The target is a tetratricopeptide repeat protein from Reichenbachiella sp., or possibly one domain of it: KGEYLQAIETFKSGPQSEMTPVYQAMCYLKTDQVNKAIEHLNEALGSSHLIVNQTAEWYLALAYLKENKVNKAQGLLKKITTEKQLYYKQALEILNKIS

The starting binder is a nanobody (VHH): QVQLQESGGGLVQAGGSLRLSCAASGSISNIYIMGWYRQAPGKQRELVAHSISEGEIYYADSVKGRFTISRDNAKNTVYLQMNSLKPEDTAVYYCNAVVPVSSGRYERYWGQGTQVTVSS

Predicted structure:
């Protein structure tokens, strides 16, 4: 819960229309509609704003974990960590737990 | 700066196959996302499939299992193999590329579209 509040705070500095799919995905994840969340997170990828892309990749990794698609989640978490993206510390923590 | 050229559209019977191609040219050093959107008459453009640079692939539920996206990074080309086509797949298909242009910024480029028509 605190993680998606942090994502909302980060998006306050970005363009509003590009944040809409991320907000939708966060709601879908909260209500266990993981496939819909993945759909909207993929729609958010390709934003002109790096922070939107980084937040979308982070929540996409979390969505894959929720579906037990560990290999897909690890690929994204490794990218997030290696690039020291916005959520890199949280990504590293998860990578350590699932390795 | 980046130009996208689609090919491969056409008319096909339901159950048939088509392969779309999209080549990117211009000032390209690294393409983050290449993919396909489609727009049917009277509907909004929708994401069909895309491939991101670390190899993650996404398909819309309506095409999963029937369409396959592939990407040739050496040629900056993306392909969409469309099998088991249905009349509901009828749309203009647009190639899309997302390219980093500066720190913290991406640009999204679109092709002109190629018509796919599936007859029953």
């Amino acid at each position: 819960k605190g993680e998606y509040l942090q994502a909302i705070e980060t998006f306050k500095s970005g363009p509003q229309s590009e944040m809409t799919p991320v907000y939708q995905a966060m709601c879908y994840l909260k209500t266990d509609q993981v496939n819909k969340a993945i759909e909207h997170l993929n729609e958010a990828l390709g934003s002109s704003h790096l922070i939107v892309n980084q937040t979308a990749e982070w929540y996409l990794a979390l969505a894959y974990l929720k579906e037990n698609k560990v290999n897909k989640a690890q690929g994204l978490l490794k990218k997030i960590t290696t690039e020291k993206q916005l959520y890199y510390k949280q990504a590293l923590e998860i990578l350590n737990k699932i390795s | 700066q980046v130009q996208l050229q689609e090919s491969g559209g056409g008319l096909v019977q339901a159950g048939g196959s088509l392969r779309l191609s999209c080549a990117a040219s211009g000032s390209i050093s690294n393409i983050y996302i290449m993919g396909w959107y489609r727009q049917a008459p009277g509907k909004q453009r929708e994401l069909v499939a895309h491939s991101i640079s670390e190899g993650e692939i996404y398909y819309a539920d309506s095409v999963k299992g029937r369409f396959t996206i592939s990407r040739d990074n050496a040629k900056n080309t993306v392909y969409l193999q469309m099998n088991s086509l249905k009349p509901e797949d009828t749309a203009v298909y647009y190639c899309n590329a997302v390219v980093p242009v500066s720190s913290g910024r991406y640009e999204r480029y679109w092709g002109q579209g190629t018509q796919v028509t599936v007859s029953s």

The site comprised helical target residues, among them I38, N42, N53, E57, Y64 and K79, and a loop running from L45 to H49. Residues are numbered sequentially along each chain, not by an antibody scheme. All structures and effects on binding described here were computed, and none was measured. Each step changed the template, meaning the best design up to that point.

The first step, R108T in CDR3, scored far below the starting template. The arginine had hydrogen-bonded to the backbone of target L45 and rested against G46. Threonine is probably too short to reach that loop, and the variant had no reliable binding pose.

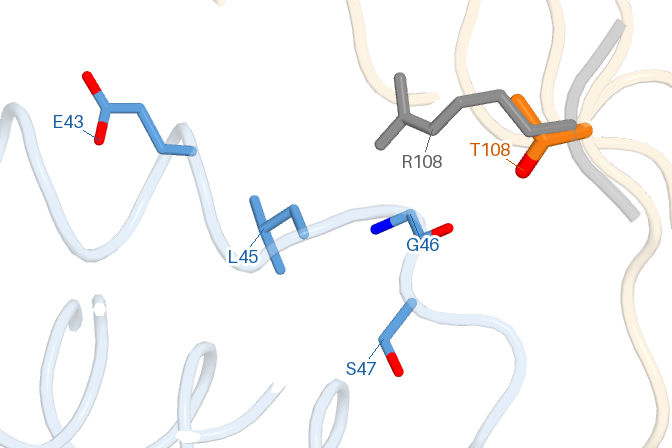
R108T laid onto the earlier pose near target L45 and G46, with the old side chain gray, the new one orange and target residues blue. The close-ups each come from a single predicted structure, whose polar contacts are dashed; some don't hold up in repeat predictions, and the text doesn't count them.

Y32N, in CDR1, also scored far below the template. The tyrosine had donated a hydrogen bond to target E57. Asparagine can donate too, but from much closer to the backbone, and the complex could no longer be placed with confidence.

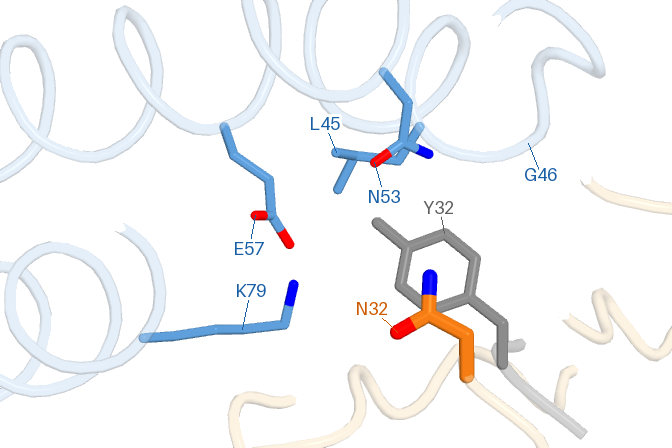
Y32N with target N53, E57 and K79.

Next door, I33Q came in far below the template. The isoleucine had lain against target L45, and no dependable pose emerged with glutamine. A polar amide is likely a poor partner for that leucine.

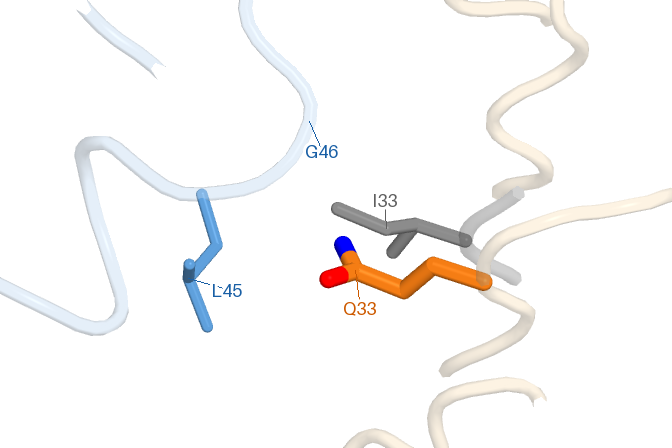
I33Q beside target L45 and G46.

Y32S scored well below the template, again by a large margin. Serine kept a hydroxyl but lacked the ring that had carried it out to target E57. The pose became uncertain, suggesting that a hydroxyl alone was not enough.

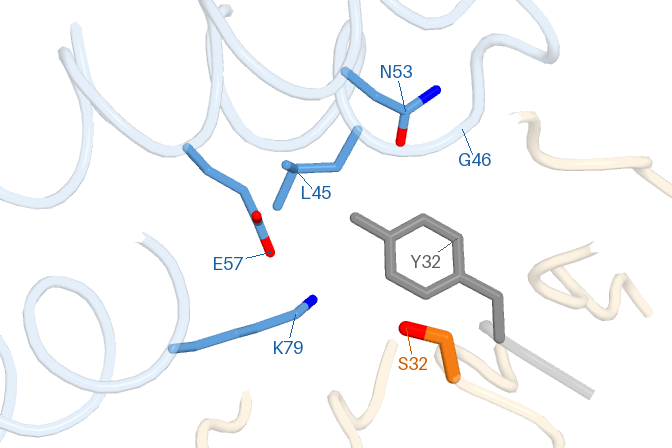
Y32S with target N53, E57 and K79.

G104F, in CDR3, scored above the template and replaced it. Glycine had only grazed target L50, whereas phenylalanine formed a backbone-to-backbone hydrogen bond with it. Since that bond does not involve the ring, the benefit may have come from restricting a flexible stretch of the loop.

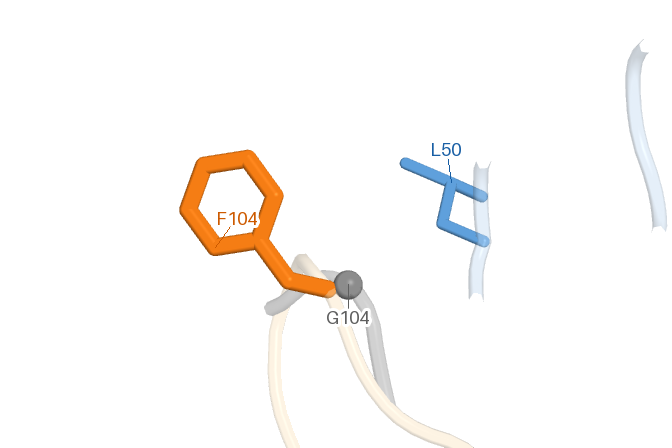
G104F next to target L50.

With F104 in place, I33L scored above the template and was carried forward as well. Leucine sat against target L45 as isoleucine had, and binder I52 gained contact with target E57. Unlike glutamine, leucine kept the position hydrophobic, and its different branching may have let neighboring residues settle closer.

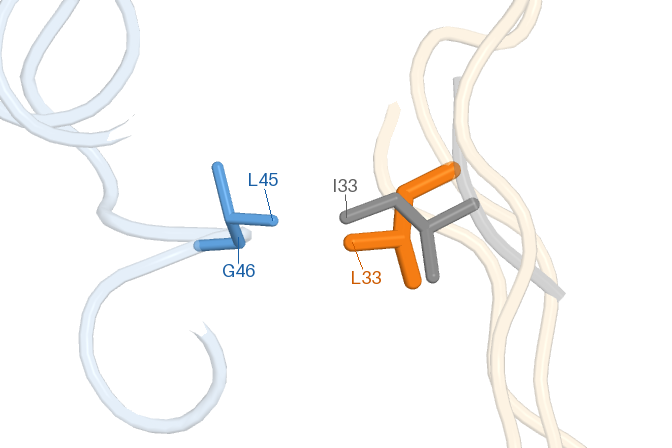
I33L beside target L45 and G46.

The CDR2 substitution E54D fell far below the new template. The glutamate had been only loosely in touch with target K79, and the shorter aspartate held no consistent contact. Binder Y106 gained packing against target N53, but binder Y32 and I52 stopped packing against E57, and binder E56 lost its hydrogen bond to Y64. The damage thus appeared to be spread across the interface, which the faint original contact does not explain.

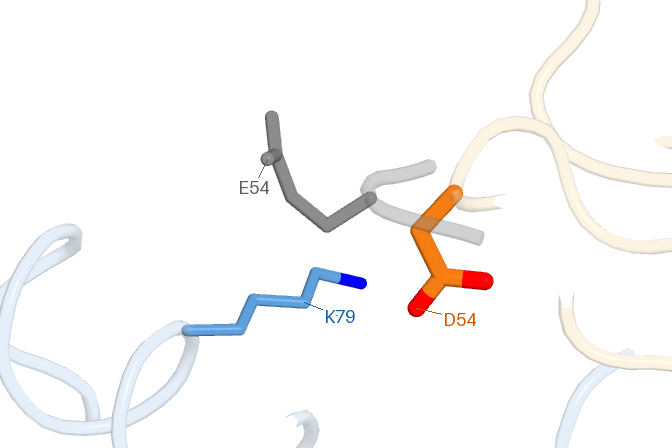
E54D near target K79.

R105P, in CDR3, scored far below the template. The arginine had merely brushed target S48 and H49, yet the variant had no trustworthy pose. Proline may have distorted the backbone between binder F104 and Y106, both of which hydrogen-bonded to the target's main chain.

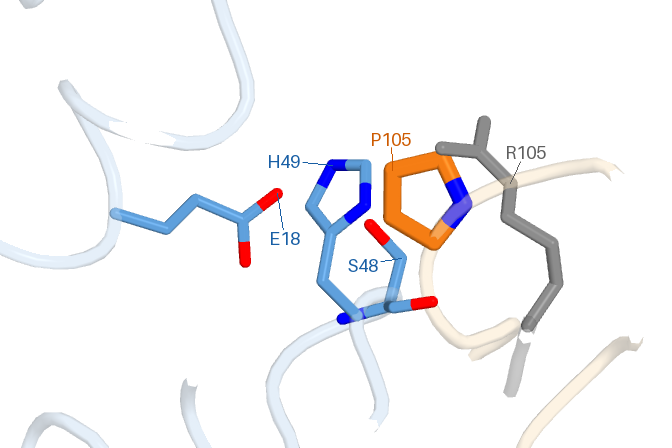
R105P laid onto the earlier pose, with target E18, S48 and H49.

In CDR2, H50V landed far below the template. The histidine had hydrogen-bonded to target N42 while packing against both N42 and L45. Valine is smaller and has no side-chain donor or acceptor, which plausibly explains why no convincing pose remained.

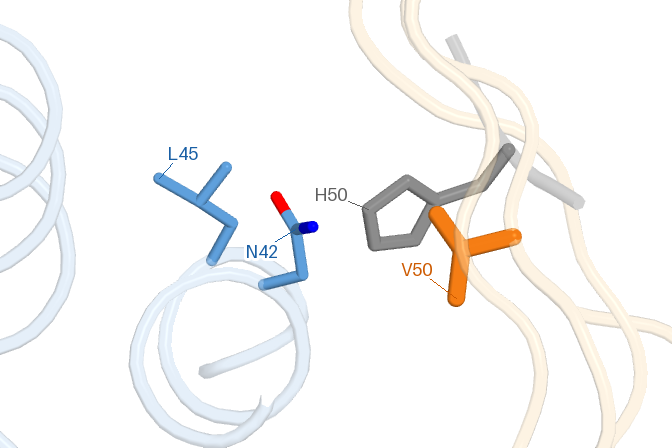
H50V with target N42 and L45.

Y58P, also in CDR2, scored far below the template. The tyrosine had covered target I38 and N42, and with proline the binder's placement was unresolved. Proline both removes the broad ring and can disrupt a β-strand, and this step could not separate those effects.

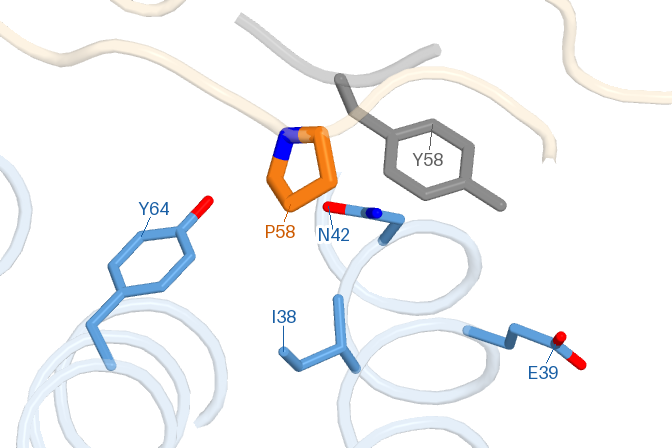
Y58P with target I38, E39, N42 and Y64.

Y32D returned to CDR1 and scored far below the template. By then the tyrosine packed against target N53 and E57 as well as hydrogen-bonding to E57. Aspartate formed a salt bridge with target K79, but brought its negative charge close to E57 and E83. Binder E56 and Y106 picked up contacts with target K72 and N53, respectively, while binder I52 lost E57 and Y58 lost I38. The salt bridge apparently could not offset the repulsion and the missing tyrosine.

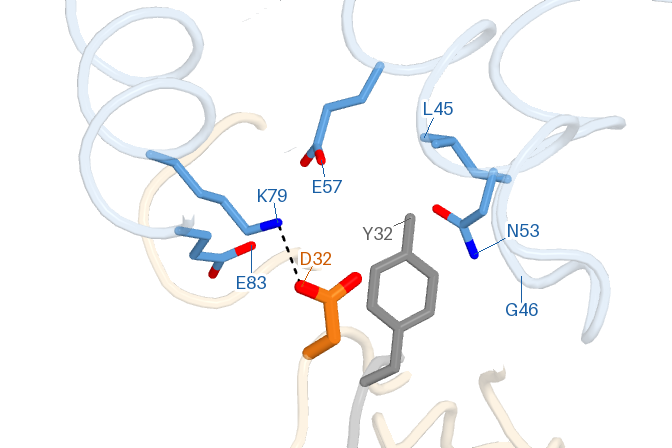
Y32D among target N53, E57, K79 and E83.

F104T scored above the template and took its place, with L33 retained. Threonine preserved the backbone hydrogen bond to target L50, and binder Y106 gained packing against target H49. The aromatic ring was therefore dispensable, and a small β-branched residue may have supported the loop's shape better.

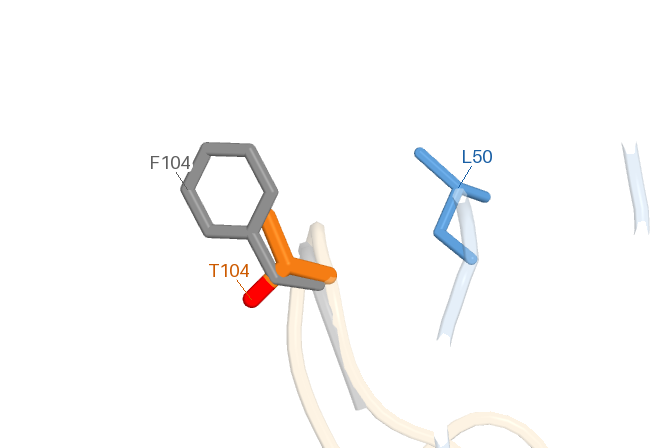
F104T next to target L50.

Against this template, Y32W scored far below. Tryptophan still packed against target N53, but made neither of tyrosine's interactions with E57, the packing or the hydrogen bond. Framework L47 of the binder came against target N42, while binder I52, E56 and Y106 lost their packing on target E57, L60 and H49, respectively. The larger ring seems to have shifted the fit without putting its own donor to use.

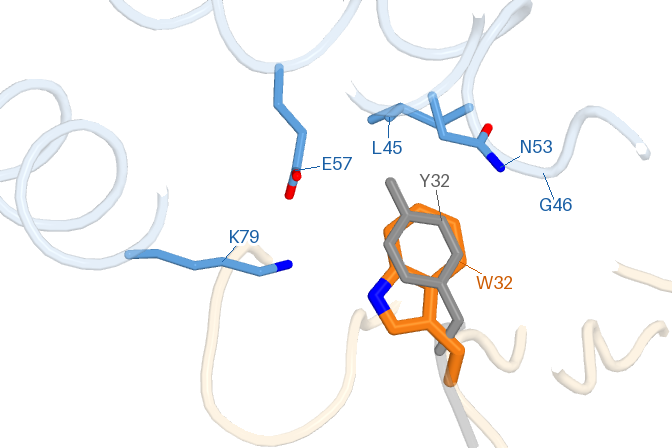
Y32W with target N53, E57 and K79.

V98E, in CDR3, finished far below the template. Valine had sat against target G46, where the lack of a side chain allows a close approach to the backbone. A longer, charged residue would probably be hard to accommodate there, and the variant yielded no credible pose.

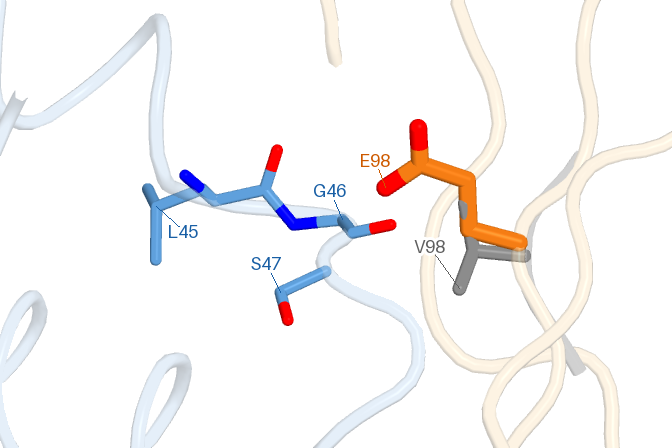
V98E laid onto the earlier pose, with target L45, G46 and S47.

Y32F scored far below the template too. Phenylalanine retained the ring that had packed against target N53 and E57 and lacked only the hydroxyl, yet the pose could not be established. Together with the serine result, this suggested that the position needed both the hydroxyl and the ring holding it within reach of E57.

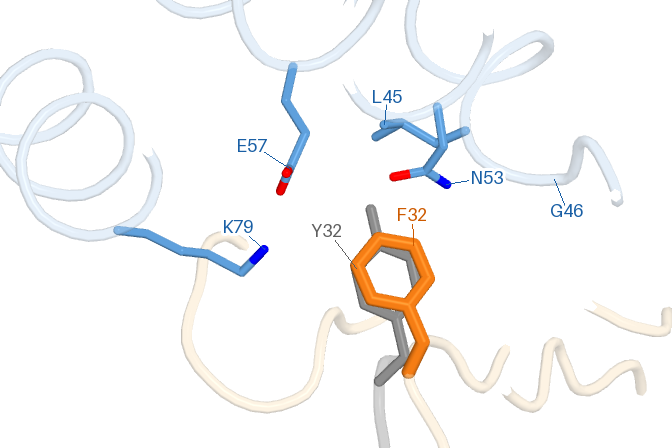
Y32F with target N53, E57 and K79.

Y58R scored far below the template. Arginine replaced the ring lying on target I38 and N42 with a flexible, charged chain, and no well-defined pose resulted. Because arginine does not share proline's backbone constraint, the loss of tyrosine's flat surface was the simplest explanation for both results.

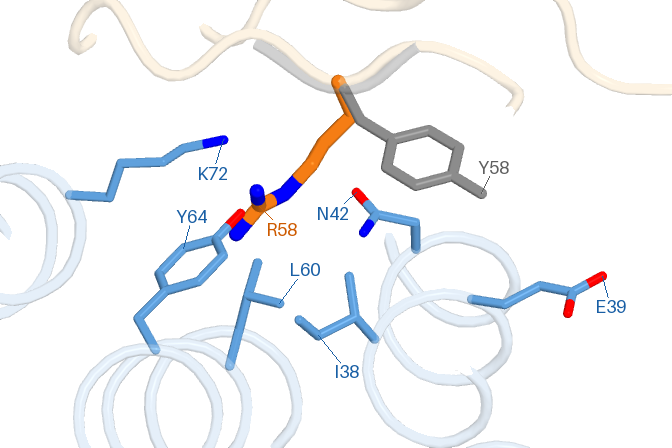
Y58R with target I38, E39, N42, L60, Y64 and K72.

The best design was the template left by F104T, differing from the start by I33L and G104T. It scored far above the starting nanobody, and its predicted interface was confident.

Its sequence is: QVQLQESGGGLVQAGGSLRLSCAASGSISNIYLMGWYRQAPGKQRELVAHSISEGEIYYADSVKGRFTISRDNAKNTVYLQMNSLKPEDTAVYYCNAVVPVSSTRYERYWGQGTQVTVSS

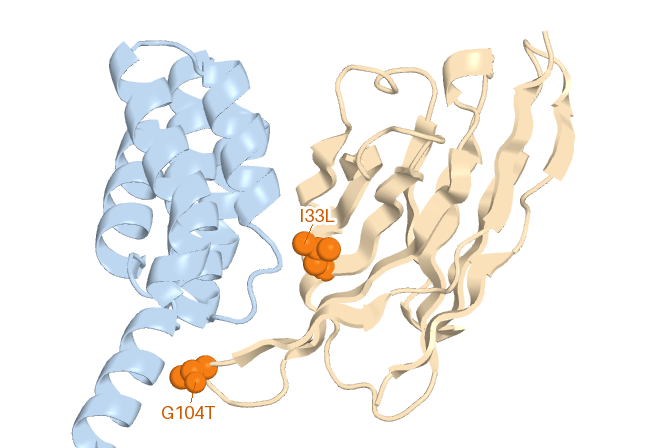
The final complex, with the target pale blue, the binder pale orange and the side chains that differ from the start shown as orange spheres.

Against the target's helices, the predictions favor tyrosine at binder position 32, reaching E57 with its hydroxyl, and tyrosine at 58, covering I38 and N42. They favor histidine at 50 to hydrogen-bond with target N42, and a hydrophobic residue at 33 against target L45, with leucine the best of those tried. Binder I52, S53 and E56 completed this face of the modelled interface, meeting target E57, K79 and Y64, respectively, though none was varied.

Around the target's loop, the predictions favor a binder that engages the backbone. That means a long donor such as arginine at 108 for target L45 and G46, a compact nonpolar residue at 98 over G46, and main-chain hydrogen bonds from binder 104 and 106 to target L50 and S48, with threonine preferred at 104. They argue against proline at 58 or 105, glutamine at 33, negative charge at 32 or 98, and shortening E54. Even a close aromatic substitute for binder Y32 is predicted to bind much less well.